Shaping an antibody Fv against a ribonuclease P protein

An arginine projects from a strand of the target, the ribonuclease P protein component of Candidatus Pelagibacterales. A phenylalanine and a histidine lie near it, in a site that also holds several lysines.

Target sequence: MKIETLKSSKDFKRLKSGKFHRSHSFLLQGMENFNSKKPRVGYTVTKQNGNAVIRNRIKRRLKSAAQDVFNNIEDKKWDYVMIGKKNALIISFDKLKSEIEFAINKIHKS

Starting Fv: VH: DVQLQESGPSLVKPSQTLSLTCSVTGDYDDDDAWSWIRKFPGNRLEYMGYVLGDGRTNYNPSLKSRISITRDTSKNQYYLDLNSVTTEDTATYYCANLDDGYWGQGTLVTVSA VL: DIVLTQSPATLSVTPGNSVSLSCRASQSVSYVLHWYQQKSHESPRLLIKYASTRASGIPSRFSGSGSGTDFTLSINSVETEDFGMYFCQQDYDDPFTFGGGTKLEIK

In silico complex, binder last:
């Protein structure tokens, strides 16, 4: 599933008003988007987390871990942004997936 | 590396507001969570809450009616306000970045008449 | 709130010997459990994150294991600088909570 978060001021501002959950490996933001038939997910990493090579590795790892999780909710009408942190490279893949699953459930329930 | 340091009064009277400042230096991320934790006499640690770089907060429900955590990005500082304190709020207060495990030195605040 | 129960409350050990410290959660926290060390007059120091991952700069004699409700911090060949308090902490569910601590002291 291809996930896109619009990076415009409007999208960024809208998602900042939504739900959030912080972990050691990322910050998850999300809100309902009834204009979408499928979940949309964006990934970003700030420059404090490393050079471009490191940031791309973080993004790739998050995308891979999240793929299975978002496939299980493919009919949800939500937008999400994952802001990655260095710890996403350190923890095991299974732990990262569990962290993502928990974060999604937390923001859906809040 | 990030360094944190607490400052504020060491003595506060009951019913007053406890106000502390955390000064942050070093290479920090605007998306980091900036937390307050306290340690009571007897070594019990309690998470109080955090503020994100954009001002969003998360508070321990046990404190929600009394706590406010805010930040000033221009000064690289964030603040704890705890209203209506009692002697049970006597503790060592730490500011911390729990993502990377950096803690301030801690400041003892005594609540006493 | 998720209660973290640490045992024993105090553990006396001769330097050079190995020890294990226990943390039990009142309900599952998956792998989202962390270990801190706090020596007298110092701030807490993160040792282990996510049950088993050593934090940066932590000696290999520290290791963690467990998942769900039962977690262990192991210190192989305790050194004199290891004496102090050890806390477990969960941030699986709100509010974040800490265990009551284990004091590691010289025998």
């Amino acid at each position: 599933m291809k996930i896109e978060t619009l990076k415009s001021s409007k999208d960024f501002k809208r998602l900042k008003s939504g739900k959030f959950h912080r972990s050691h490996s990322f910050l998850l933001q999300g809100m309902e988007n009834f204009n979408s038939k499928k979940p949309r997910v964006g990934y970003t990493v700030t420059k404090q987390n490393g050079n471009a090579v490191i940031r791309n590795r973080i993004k790739r790892r998050l995308k891979s871990a999240a793929q299975d999780v978002f496939n299980n909710i493919e009919d949800k009408k939500w937008d999400y942004v994952m802001i990655g942190k260095k710890n996403a490279l350190i923890i095991s893949f299974d732990k990262l997936k569990s962290e993502i699953e928990f974060a999604i459930n937390k923001i859906h329930k809040s | 590396d990030v360094q944190l340091q607490e400052s504020g009064p060491s003595l506060v009277k009951p019913s007053q507001t406890l106000s502390l400042t955390c000064s942050v230096t070093g290479d920090y991320d605007d998306d980091d969570a900036w937390s307050w934790i306290r340690k009571f006499p007897g070594n019990r640690l309690e998470y109080m809450g955090y503020v994100l770089g954009d001002g969003r907060t998360n508070y321990n429900p046990s404190l929600k009616s009394r706590i406010s955590i805010t930040r000033d990005t221009s000064k690289n500082q964030y603040y704890l306000d705890l209203n209506s304190v009692t002697t049970e709020d006597t503790a060592t207060y730490y500011c911390a970045n729990l993502d990377d495990g950096y803690w301030g030195q801690g400041t003892l605040v005594t609540v006493s008449a | 709130d998720i209660v973290l129960t640490q045992s024993p409350a105090t553990l006396s050990v001769t330097p050079g010997n190995s020890v294990s410290l226990s943390c039990r959660a009142s309900q599952s926290v998956s792998y989202v459990l962390h270990w801190y060390q706090q020596k007298s007059h110092e701030s807490p120091r993160l040792l282990i994150k996510y049950a088993s991952t050593r934090a940066s700069g932590i000696p290999s004699r520290f290791s963690g294991s467990g998942s769900g409700t039962d977690f262990t911090l192991s210190i192989n060949s305790v050194e004199t600088e290891d004496f102090g308090m050890y806390f477990c902490q969960q941030d699986y569910d709100d509010p974040f909570t800490f265990g009551g601590g284990t004091k590691l002291e010289i025998k």

Nothing here was synthesized or tested; structures and binding effects alike are predicted. Binder residues are labelled VH or VL, and unlabelled residues, such as that arginine, Arg22, are the target's. Numbering is sequential along each chain and follows no antibody scheme. Each round applies script-chosen mutations to the current lead, initially the starting Fv, and they are kept only if predicted binding improves.

Q: Assuming the VH T57I + VL Y31F + VL D93G variant were built, would it beat the starting Fv?

A: Probably not; it is predicted to fall short. In the starting Fv, VH Thr57 grazes Phe20, VL Tyr31 rests on Lys95, and VL Asp93 meets Phe102 and forms a salt bridge with Lys106. Glycine cannot keep that bridge, but the variant has no reliable pose to locate the fault.

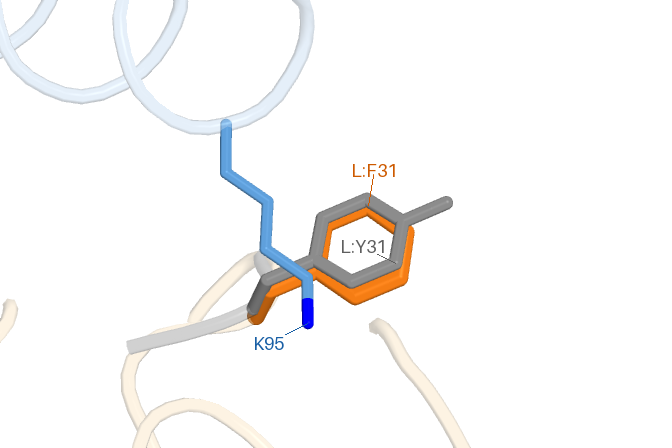
VL Y31F beside Lys95, with the old side chain gray, the new one orange and the target blue. Each close-up shows one of several predicted models, with close polar atoms joined by dashes; only those that persist from model to model count as bonds in the text.

Q: Does VH R56Y + VL Y92F bring about stronger binding than the current lead's?

A: No, predicted binding weakens. VH Arg56 in CDR-H2 lies against Phe20 and hydrogen bonds to Gln29 and the Lys16 backbone, while VL Tyr92 in CDR-L3 meets Phe102. Tyrosine may not reproduce arginine's bonds, though the new geometry is uncertain.

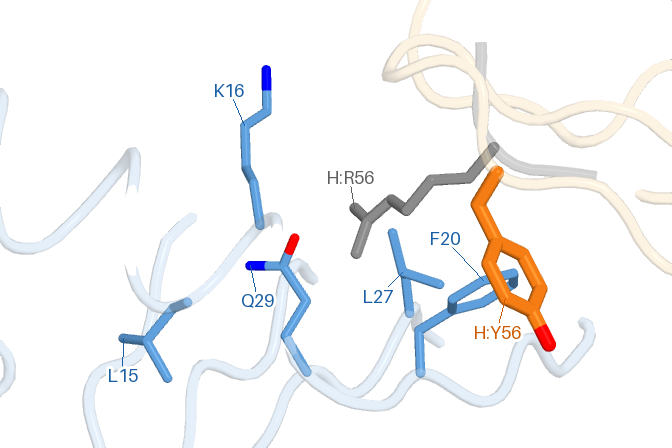
VH R56Y, overlaid on the earlier pose, near Lys16, Phe20 and Gln29.

Q: Does VH D31T + VL Y92D lose or gain affinity relative to the current lead?

A: Neither, by prediction, so the lead stays. VH Asp31 in CDR-H1 only brushes Thr46, Ile83 and Lys85. Removing the VL Tyr92 ring from Phe102 may cost little, or the mutations may offset each other; neither new residue is reliably placed.

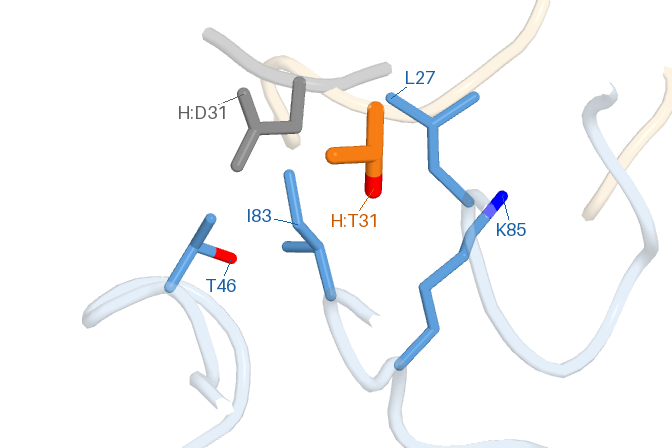
VH D31T among Leu27, Thr46, Ile83 and Lys85.

Q: Following VH R56S + VL S52Q + VL F96E, how does the binder compare with the current lead?

A: It is predicted to bind comparably and is not kept. In the lead, VL Ser52 hydrogen bonds to Lys95 and VL Phe96 skims Arg22. Serine is probably too short for the bonds of VH Arg56, so these seem dispensable or compensated, although the new contacts are unresolved.

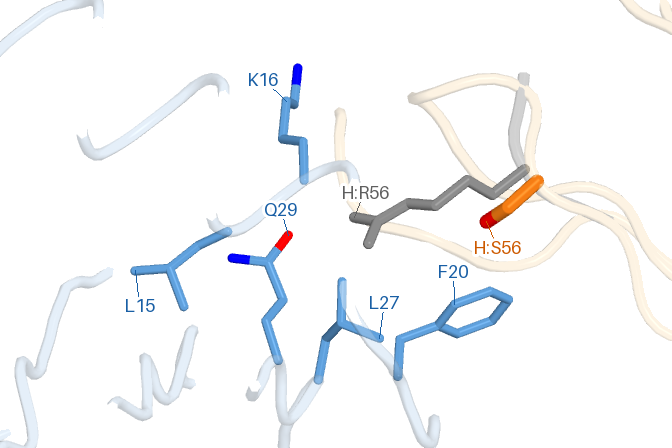
VH R56S, overlaid on the earlier pose, near Lys16, Phe20 and Gln29.

Q: Suppose VH R56T + VH D99L + VL K49F were present. Would this be a poorer binder?

A: Yes, a poorer one is predicted. VH Asp99 in CDR-H3 forms salt bridges with Arg22 and Lys85, and framework residue VL Lys49 hydrogen bonds to Asn87. Nonpolar side chains can do neither, a plausible cost, but VH Arg56 goes too and no dependable pose emerges.

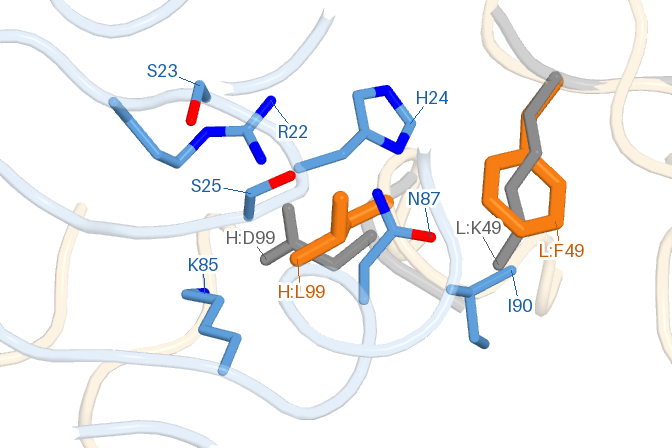
VH D99L + VL K49F, overlaid on the earlier pose, near Arg22, His24, Lys85 and Asn87.

Q: Is it true that VL D91E + VL D94W would leave binding unaffected?

A: No, binding is expected to drop. In CDR-L3, VL Asp91 hydrogen bonds to His24 and VL Asp94 just reaches Lys106. Trading an acid for a bulky ring near lysine could be unfavorable, but the model is too uncertain to say.

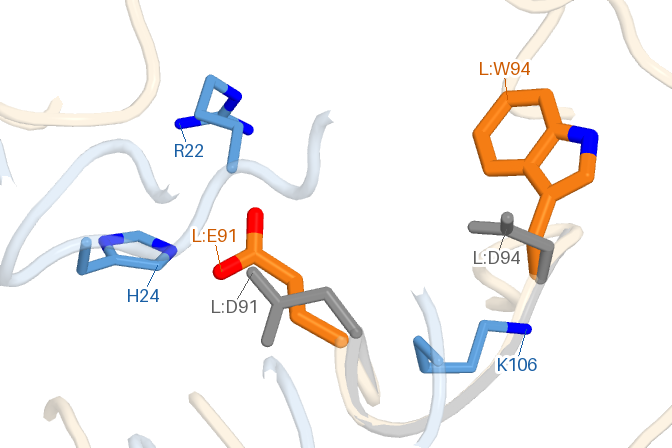
VL D91E + VL D94W, overlaid on the earlier pose, near Arg22, His24 and Lys106.

Q: If the VL D93N variant were built, would it beat the current lead?

A: Probably not; its computed binding is weaker. Asparagine is about the size of VL Asp93 but lacks the charge that pairs with Lys106. Even without a trustworthy pose, this lone mutation suggests that the charge matters.

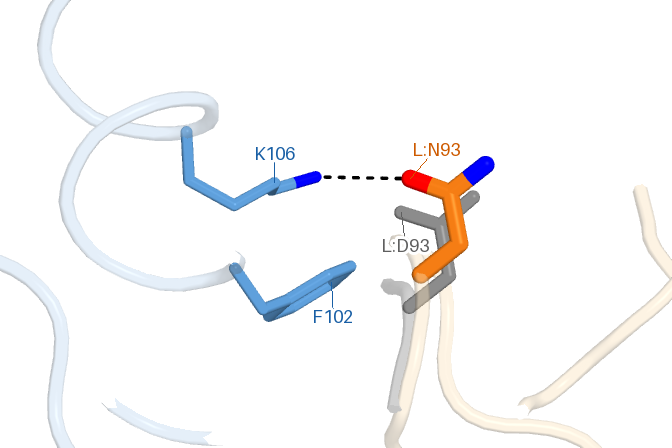
VL D93N beside Phe102 and Lys106.

Q: Does VH T57K + VL K49N + VL F96N strengthen binding over the current lead's?

A: No, modelled binding weakens. The shorter asparagine may miss the bond from VL Lys49 to Asn87, while the other two positions start with only faint contacts to Phe20 and Arg22. With the variant's placement unclear, the cause stays open.

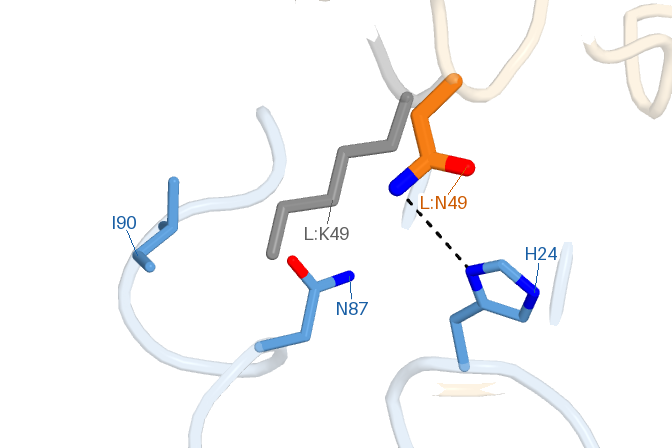
VL K49N near His24, Asn87 and Ile90.

Q: Does VH L52A + VL Y50I + VL F96L lose or gain affinity?

A: It loses predicted affinity. VH Leu52 sits against Phe20 and Leu27. VL Tyr50 in CDR-L2 nestles among His24, Ile91, Lys95 and Glu99, hydrogen bonding to Glu99 and the His24 backbone. Smaller side chains probably leave gaps, though no firm pose confirms this.

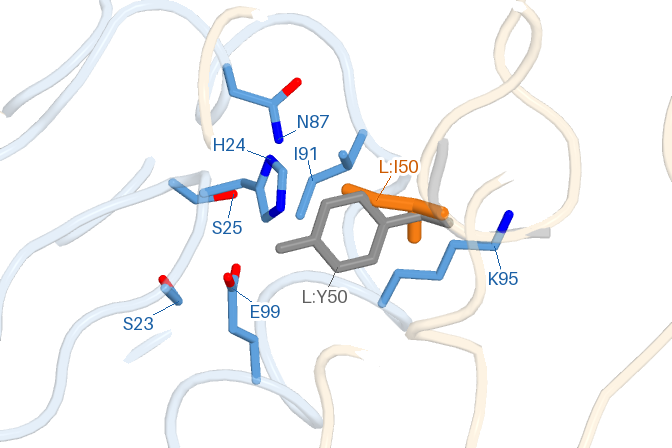
VL Y50I, overlaid on the earlier pose, near His24, Ile91, Lys95 and Glu99.

Q: Following VH Y50R + VL D94N, how does the binder compare with the current lead?

A: It is predicted to bind worse. VH Tyr50 in CDR-H2 presses against Phe20 and Arg22. Arginine there might repel Arg22, and the second mutation removes an acid near Lys106, but the new arrangement is unknown.

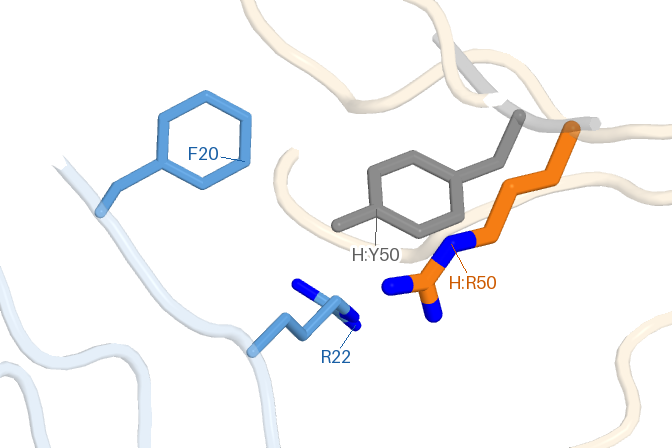
VH Y50R beside Phe20 and Arg22.

Q: Suppose VH D31N were present. Would this be a poorer binder?

A: No, a far better one is predicted, and it becomes the current lead. Where VH Asp31 made only glancing contacts, VH Asn31 settles against Ile83, and VL Asp91 gains a salt bridge with Arg22. A neutral amide is plausibly easier than a charged carboxylate to bury beside isoleucine.

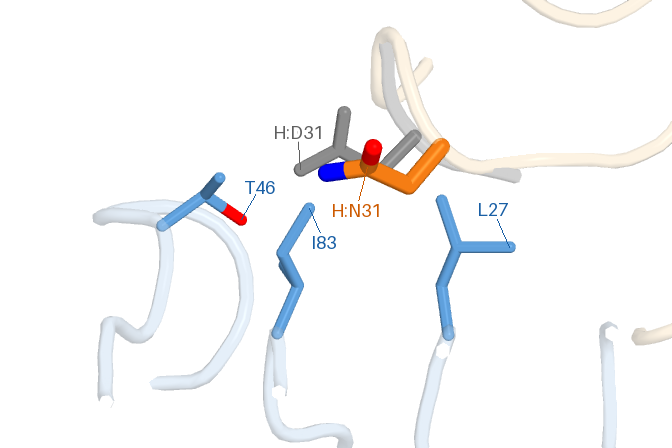
VH D31N near Leu27, Thr46 and Ile83.

Q: Is it true that VH D99H would leave binding unaffected?

A: No, predicted binding drops sharply. In the current lead, VH Asp99 pairs with Arg22. Histidine cannot supply that negative charge, which likely explains the loss, although the variant cannot be placed with confidence.

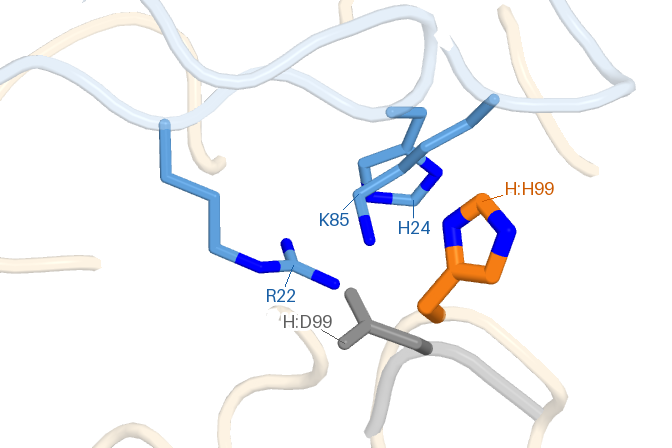
VH D99H near Arg22, His24 and Lys85.

Q: Assuming the VL Y31I variant were built, would it beat the current lead?

A: Probably not; it is expected to fall short. Both side chains lean on Lys95 from CDR-L1, so the contacts do not explain the difference.

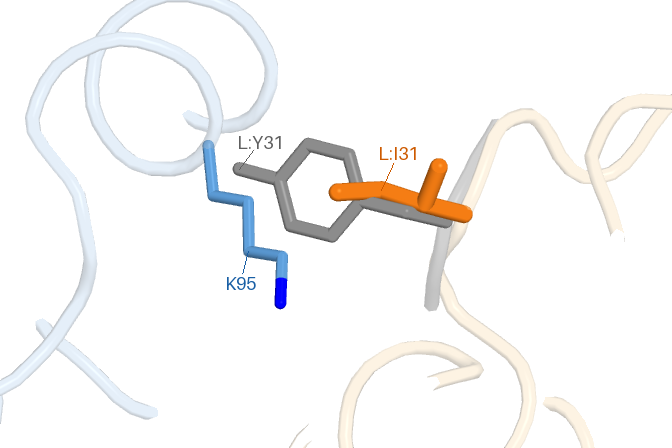
VL Y31I beside Lys95, with the old binder overlaid on the new pose.

Q: Does VH Y28S + VL Y31F + VL D91E bring about stronger binding?

A: Yes, predicted binding strengthens, and all three mutations enter the current lead. VL Phe31 keeps the Lys95 contact and adds Ser98 and Glu99 along the helix. VL Glu91 preserves the Arg22 salt bridge and His24 hydrogen bond, while VH Ser28 loses a backbone bond to Gln48. The broader ring contact may help, but no mutation is isolated. Both VL mutations appear in earlier losing combinations, so a group's result need not apply to each member.

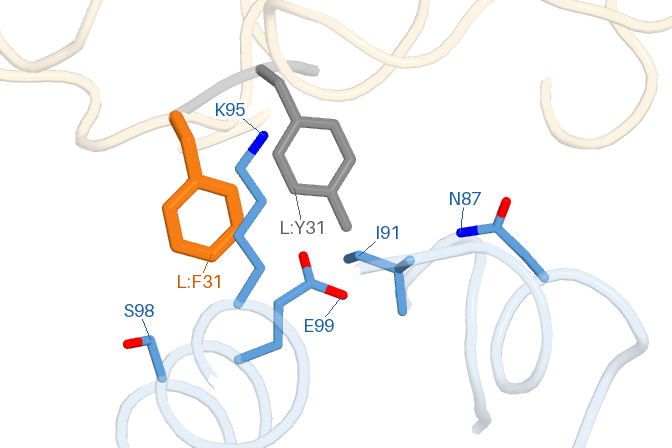
VL Y31F near Lys95, Ser98 and Glu99.

Q: Does VH S28R + VH L98M + VL Y50V lose or gain affinity relative to the current lead?

A: It loses computed affinity. VL Val50 keeps a backbone bond to Lys95 but gives up tyrosine's contacts with His24, Ile91 and Glu99. VH Met98 loses a backbone bond to His24, and CDR-H1 loses bonds to Lys85, though VH Arg28 regains the one to Gln48. The missing ring is a likely contributor, consistent with round 9.

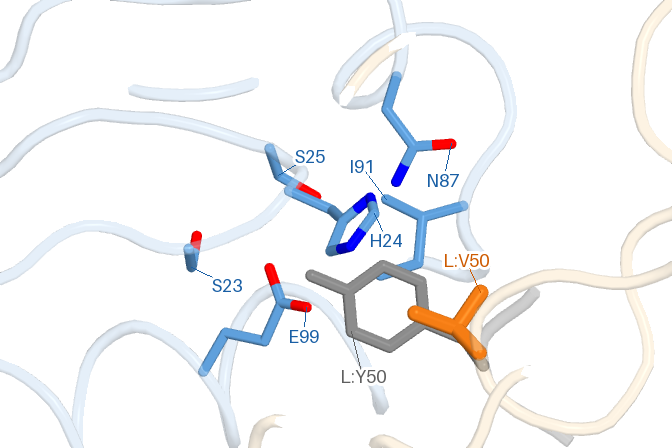
VL Y50V near His24, Ile91 and Glu99.

Q: Following VL K49Y + VL T53I, how does the binder compare with the current lead?

A: It is predicted to bind far better and takes over as lead. VL Tyr49 retains the hydrogen bond to Asn87 and adds packing against it and His24. VL Thr53 hardly reached Ile90, whereas VL Ile53 lies against Ile91 and Lys95. Elsewhere, VH Asp99 gains a backbone bond to His24, while VH Asn31 leaves Ile83 and VL Phe31 leaves Lys95. The pair plausibly buries more nonpolar surface while removing a positive charge facing a basic target.

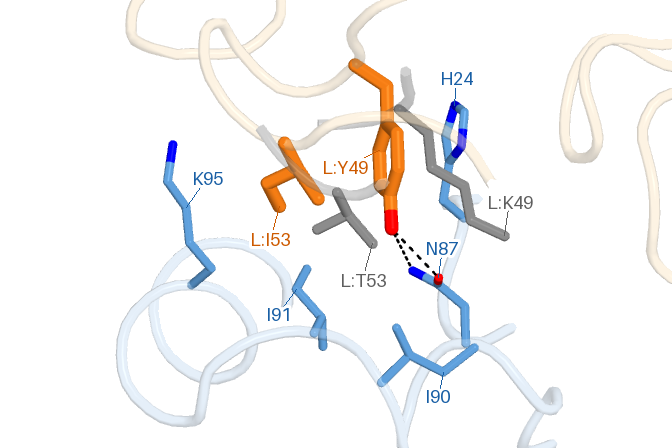
VL K49Y + VL T53I near His24, Asn87, Ile91 and Lys95.

Q: Suppose VH D99L + VL F31W were present. Would this be a poorer binder?

A: Yes, according to the prediction. VH Leu99 touches Arg22, Ser23 and His24 but forfeits the salt bridges to Arg22 and Lys85, although VH Asp100 picks up Lys85. VL Trp31 adds Glu99 to existing contacts with Ser98 and Phe102. Extra packing apparently cannot replace the acid, in keeping with rounds 5 and 12.

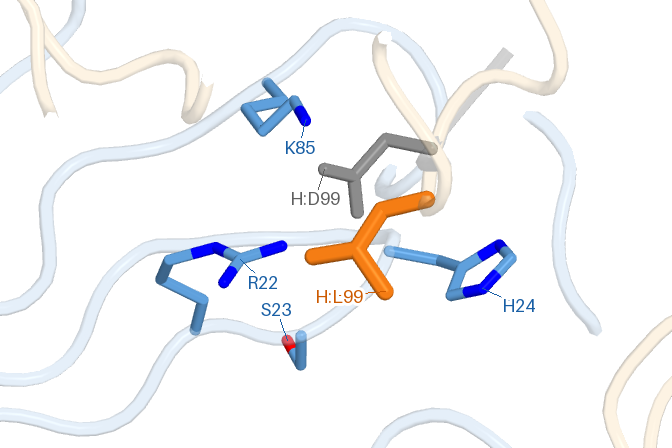
VH D99L near Arg22, Ser23, His24 and Lys85.

Q: Is it true that VH Y50W would leave binding unaffected?

A: No, modelled binding drops. Tryptophan keeps tyrosine's contact with Phe20 but loses Arg22. CDR-H1 also trades its bonds to Lys85 for other contacts, suggesting that the larger ring shifts the fit.

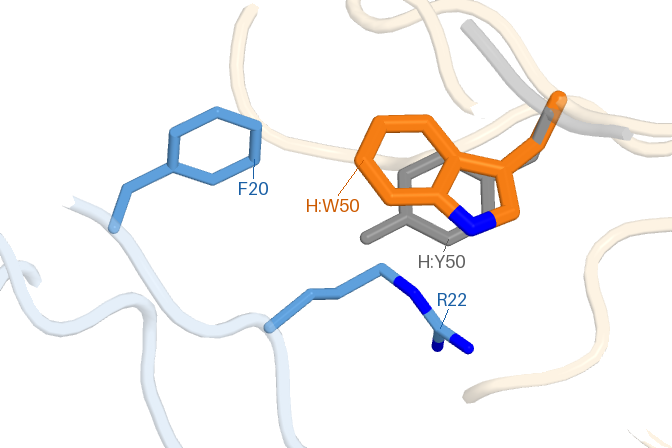
VH Y50W beside Phe20 and Arg22.

The best design overall comes from round 16 and is predicted to bind far better than the start. It carries VH Y28S + VH D31N + VL Y31F + VL K49Y + VL T53I + VL D91E.

Final Fv: VH: DVQLQESGPSLVKPSQTLSLTCSVTGDSDDNDAWSWIRKFPGNRLEYMGYVLGDGRTNYNPSLKSRISITRDTSKNQYYLDLNSVTTEDTATYYCANLDDGYWGQGTLVTVSA VL: DIVLTQSPATLSVTPGNSVSLSCRASQSVSFVLHWYQQKSHESPRLLIYYASIRASGIPSRFSGSGSGTDFTLSINSVETEDFGMYFCQQEYDDPFTFGGGTKLEIK

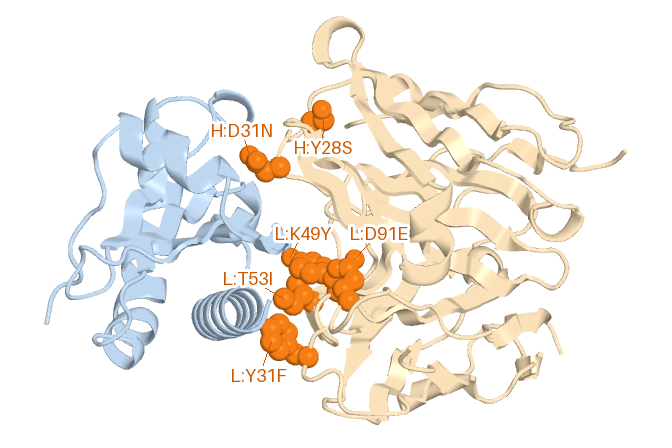
The final complex, with the target pale blue, the binder pale orange and side chains that differ from the start as orange spheres.

The predictions favor acids facing this target's positive charges: VH Asp99 at Arg22 and Lys85, VL Glu91 at Arg22, VH Asp32 at Lys85 and VL Asp93 at Lys106. Placement matters, however, since VH position 31, near Leu27 and Ile83, does much better with neutral asparagine.

Around these charges they favor fitted aromatic and nonpolar side chains. VH Tyr50 and VH Leu52 cover Phe20, VL Tyr49 and VL Tyr50 combine packing with hydrogen bonds around His24, VL Ile53 meets Ile91, and VL Phe31 meets Phe102. Several of these preferences rest on combined mutations. The single mutations give the clearest warnings: avoid giving up the acid at VH 99 or VL 93, enlarging VH Tyr50 to tryptophan, or replacing the ring at VL 31 with isoleucine.